Client: The target is a PTS EIIA type-4 domain-containing protein from Erysipelotrichales.

Target sequence: MRRLVIASHERMAEGVKNTLDFITNSSFSVYAVNAYTTQIPLENQLQSVFEEFETEDEIVILTDMLTGSVNQACIPYRNDHVFLMTGFNIPAALEILLYPQDKKLSEKELLRIVETARAQLQLVVSTEELEDE

Starting minibinder: MREEFKSPAERQRFERWLRENAARILEAFGQAPIGAEELRKIDRIDRGLFALIAAIYFRNLGRLGDSELARRLRAEMEEALAQ

Predicted structure:
Amino acid sequence: MRRLVIASHERMAEGVKNTLDFITNSSFSVYAVNAYTTQIPLENQLQSVFEEFETEDEIVILTDMLTGSVNQACIPYRNDHVFLMTGFNIPAALEILLYPQDKKLSEKELLRIVETARAQLQLVVSTEELEDE
Amino acid sequence: MREEFKSPAERQRFERWLRENAARILEAFGQAPIGAEELRKIDRIDRGLFALIAAIYFRNLGRLGDSELARRLRAEMEEALAQ
């Protein structure tokens, strides 16, 4: 089963999970890890989430930022079935969830998803001054 | 396939094409996790979100095999954008 784990400082992860569940009608396995919101250490929060997973599960971890304790805590979980992507956006998360269910995710495919998602991070500027149809 | 557009008008044509062909895209995709009913609900809420999801399905058609419908959809999309 494909599972998405969102890990963030504070409740950003919960907000992203709620957004994805809203968009997908809760059709996917999405977990939120809200670091530093309780007295439970982050490492224990992650351990509790991963204990629910099966060996054959395909796991993608999305962390809020490249440089920080949340991403660092997730690095040891990486293996041939567990991938780590940082600095994500909603299009990246959707691309992962909607990737064909009967095909395996790979580093190559996830790198392509990163390229597509990065194109969605834009400063919205005036594009033209004249005719728009 | 297409990740950037040359103009807002080209993006609008692509989004319109996706909307007009969503049912065919879902058929070509096969077992789509967000099916036609759910996608129709999304369309009522947010046309841009609909376009995002449909574009993801369309972009992934080549990963599911190269059906006649998928090949036809790609050709028609390119034609629609060419003006």

Consultant: All the structures and outcomes here are computed, and none has been confirmed by experiment.

Client: Would you expect L49->A to loosen the binder's hold?

Consultant: Yes, the predicted hold loosens. Binder L49, in helix 3, rests against target I23. The mutant has no reliable pose, perhaps because alanine is too short to fill that hydrophobic spot.

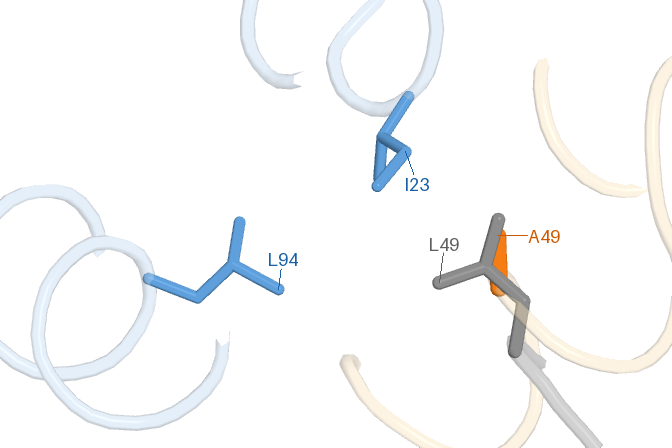
L49->A beside target I23 and L94, with the old side chain gray, the new one orange and target residues blue. Each close-up shows one of several predicted models, with close polar atoms joined by dashes; the discussion ignores those that don't recur across predictions.

Client: Is P8->I bad news for binding?

Consultant: Yes, predicted binding suffers. Binder P8, in helix 1, touches target T127, and isoleucine leaves the docking uncertain. Proline's rigid ring may help shape this stretch.

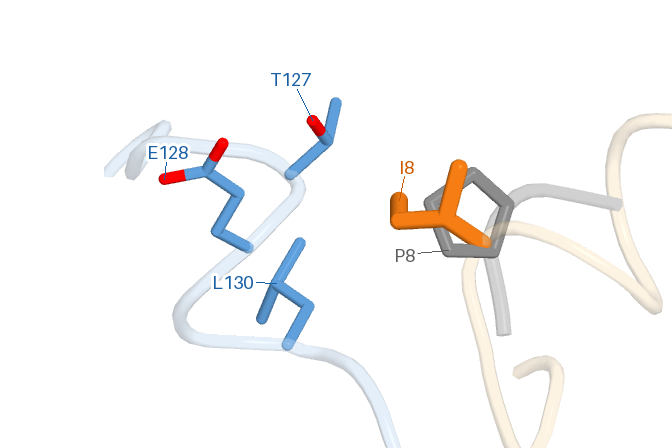
P8->I near target T127, E128 and L130.

Client: Does I56->K weaken or strengthen the grip?

Consultant: It weakens the modelled grip, and no clear pose emerges. Binder I56, in helix 3, nestles against target L94, E95 and L98. Burying a charge between those leucines probably costs more than pairing with E95 could repay.

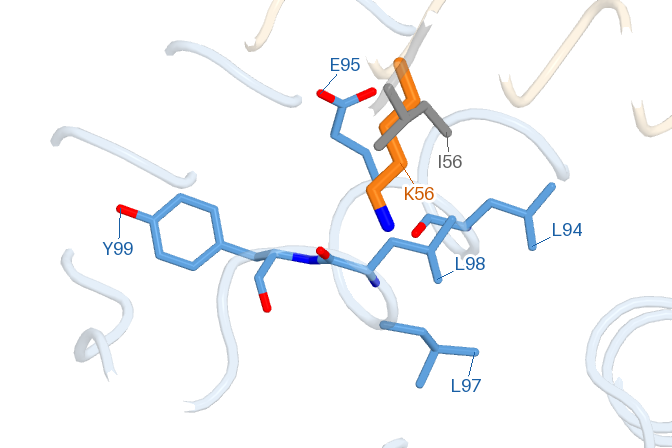
I56->K overlaid on the template's pose, near target L94, E95 and L98.

Client: If the template acquires R59->W, which way does binding move?

Consultant: Downward, the prediction says. Binder R59, in helix 3, forms a salt bridge with target E95. Tryptophan cannot replace that charge pairing, which may explain why the mutant finds no settled placement.

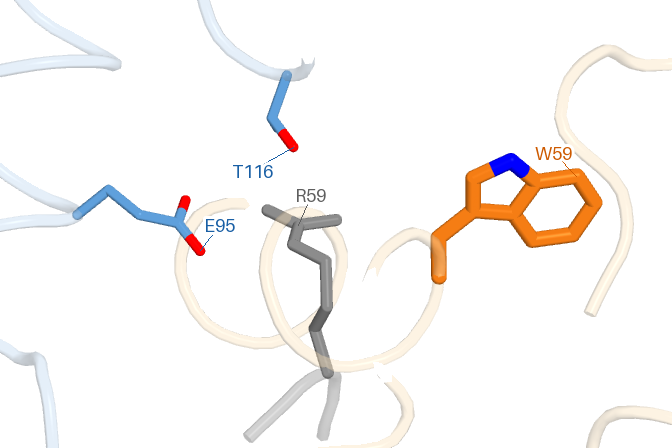
R59->W overlaid on the template's pose, near target E95 and T116.

Client: Would you expect P33->F to loosen the hold?

Consultant: Yes, it loosens in the model. Binder P33 sits in a loop against target F28 and Q101. With phenylalanine the pose becomes doubtful, possibly because the large ring lacks room.

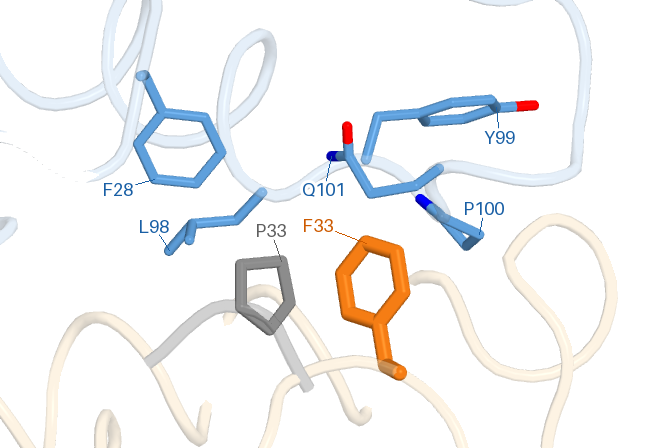
P33->F overlaid on the template's pose, near target F28 and Q101.

Client: Real talk, is P8->K bad news?

Consultant: Yes, computed binding drops. Lysine, like isoleucine, gives no dependable pose in place of the proline touching target T127. Such different replacements suggest that proline itself matters.

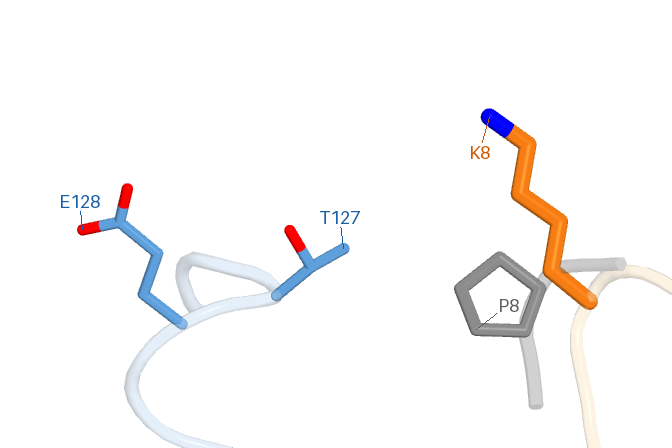
P8->K near target T127 and E128.

Client: Does E3->F weaken the grip or strengthen it?

Consultant: It is predicted to weaken it. Binder E3, in the N-terminal loop, has no lasting target contact, and the mutant's placement is uncertain. The contacts don't explain this loss.

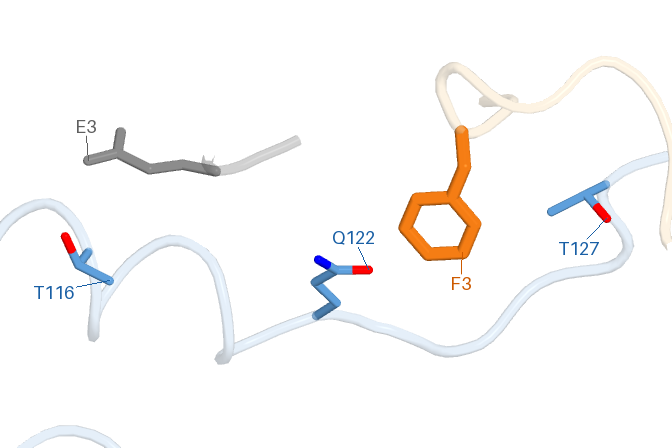
E3->F overlaid on the template's pose, near target T116, Q122 and T127.

Client: Suppose the template takes L49->N. Where does binding go?

Consultant: Most likely down, with no convincing modelled pose. Asparagine is nearly leucine's size but polar, so target I23 seems to need a hydrophobic partner.

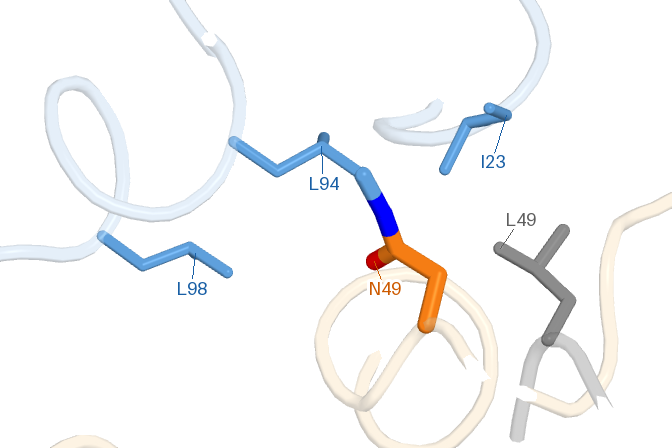
L49->N near target I23, L94 and L98.

Client: Would you expect E3->N to loosen the hold?

Consultant: No, the predicted hold is about the same. The asparagine only grazes target T116 and A119, apparently adding little. Elsewhere, binder L52 picks up target P91, while binder R63 stops packing against target R112. The template stays as it is.

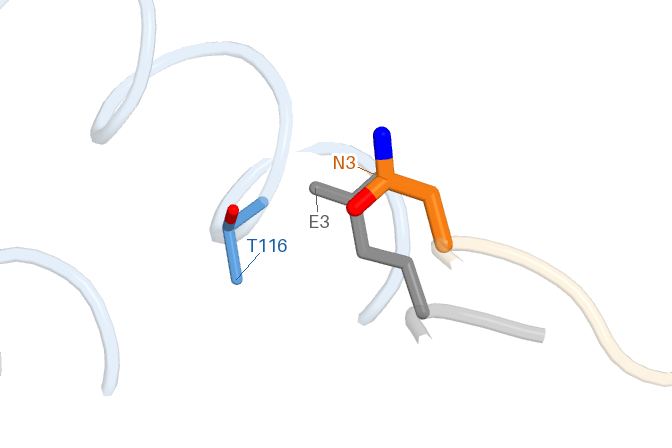
E3->N near target T116.

Client: Is L52->Y bad news?

Consultant: Yes, expected binding suffers. Binder L52, in helix 3, leans on target L94. Tyrosine yields no trustworthy pose, and its longer, polar-tipped side chain may fit that surface poorly.

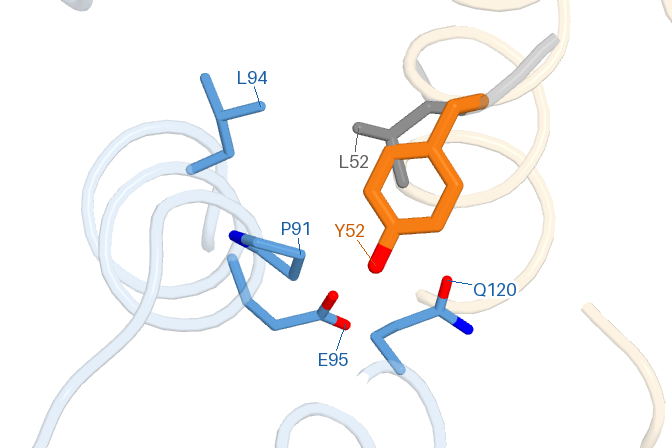
L52->Y near target P91, L94 and E95.

Client: Could you tell me whether Y57->F weakens or strengthens the grip?

Consultant: It greatly strengthens the predicted grip, and the mutant becomes the template. Either ring at this helix 3 position rests on target L98, but shedding the hydroxyl may let the helix settle better. Binder L52 reaches target P91, and binder N60 hydrogen-bonds to the backbone of target L98. Binder R63 leaves the like-charged target R112 and gains a salt bridge with target E95.

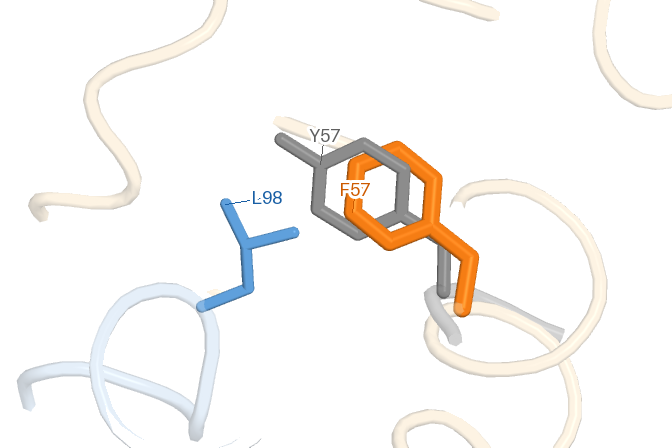
Y57->F beside target L98.

Client: If this template acquires L49->F, which way does binding move?

Consultant: Sharply downward in the prediction, with no reliable pose. Phenylalanine is hydrophobic but bulky. Taken with alanine and asparagine, it suggests that the spot by target I23 needs both leucine's size and its nonpolar character.

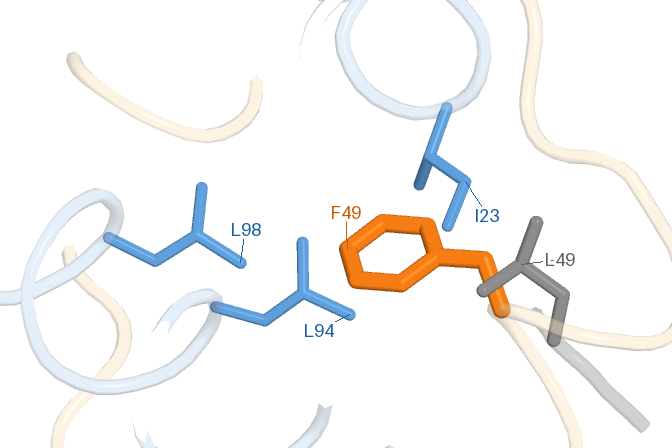
L49->F near target I23, L94 and L98.

Client: Would you expect P33->S to loosen the hold?

Consultant: No, the modelled hold tightens, and the change joins the template. Binder P33 lies against target S27 and F28 at this stage. Serine only brushes target N25 and S27, but neighbouring binder I34 now meets target F28. A small, flexible residue may let the loop settle where phenylalanine would crowd it.

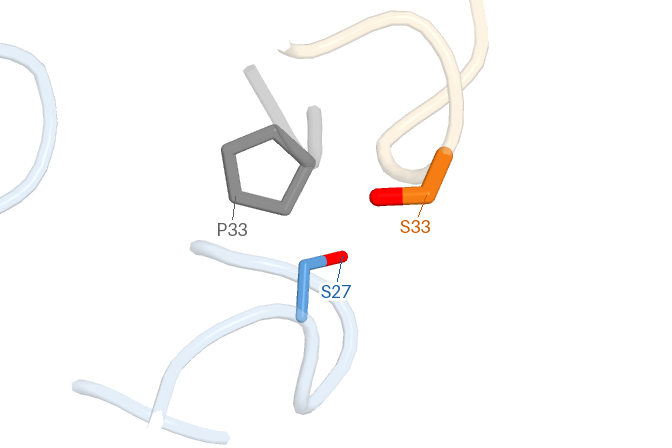
P33->S near target S27, with the old binder overlaid on the new pose.

Client: Is E38->H bad news for binding?

Consultant: No, good news: predicted binding rises, so this change is kept too. Binder E38, in helix 2, simply touches target N25. Histidine retains that contact and hydrogen-bonds to the backbone of target F22, I23 and N25. It can donate to backbone carbonyls, as charged glutamate cannot, which plausibly explains the gain.

Elsewhere, binder I42 meets target F22, and binder R63 packs against target E109. Binder N60 trades target L98 and P100 for a hydrogen bond to E95, and binder F57 leaves target L98.

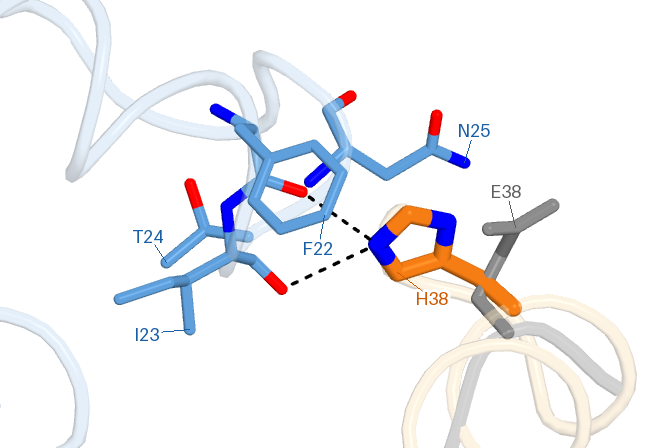
E38->H beside target F22, I23, T24 and N25.

Client: Does R59->V weaken or strengthen the grip?

Consultant: It weakens the computed grip severely and leaves the pose unresolved. Binder R59 now lies against target T116 as well as pairing with E95. Valine, like tryptophan, is uncharged, so the missing salt bridge is the likely common cause.

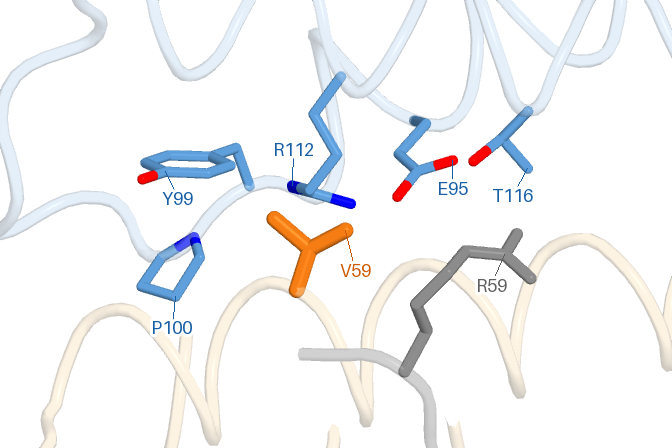
R59->V overlaid on the template's pose, near target E95 and T116.

Client: And if the template acquires G30->D, where does binding go?

Consultant: Far down, as modelled. Binder G30, in a loop, skims target Q101, while aspartate makes no stable contact and the pose shifts. Binder F29 loses target P100 and its backbone hydrogen bond with Q101, and binder Q31 loses target F28. New packing of binder F57 on target L98, and of binder N60 on target Y99 and P100, apparently cannot compensate. The loop may need a backbone turn that glycine adopts easily.

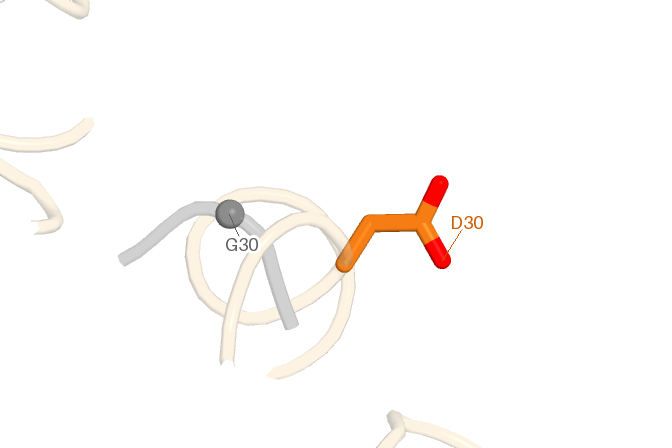
G30->D with the old binder overlaid on the new pose and no target residue close enough to draw.

Client: Which design comes out best?

Consultant: The one carrying Y57->F + P33->S + E38->H, with a confidently modelled interface and far better predicted binding than the start.

Final sequence: MREEFKSPAERQRFERWLRENAARILEAFGQASIGAEHLRKIDRIDRGLFALIAAIFFRNLGRLGDSELARRLRAEMEEALAQ

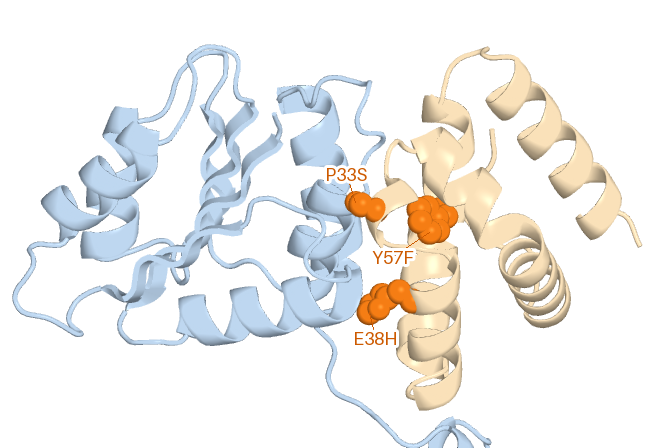
The final complex, with the target pale blue, the binder pale orange and the changed side chains as orange spheres.

Client: So what does this target want from a binder?

Consultant: The predictions favor medium-sized aliphatic side chains against target I23, L94 and L98, supplied by binder L49, L52 and I56. Beside these, they favor arginine at binder 59 to pair with target E95, and phenylalanine over tyrosine at 57.

Along target F22 to F28, they favor hydrogen bonding. Binder H38 engages the backbone, and in the final model binder S33 bonds to target S27 while binder I34 packs against target T24 and F28. Keep binder G30, which seems to position neighbouring F29 against target P100 and Q101, and keep binder P8.

The changes to avoid, by these predictions, are aromatic rings at binder 3, 33, 49, 52 or 59, a tiny or polar residue at 49, a buried charge at 56, and losing the positive charge at 59.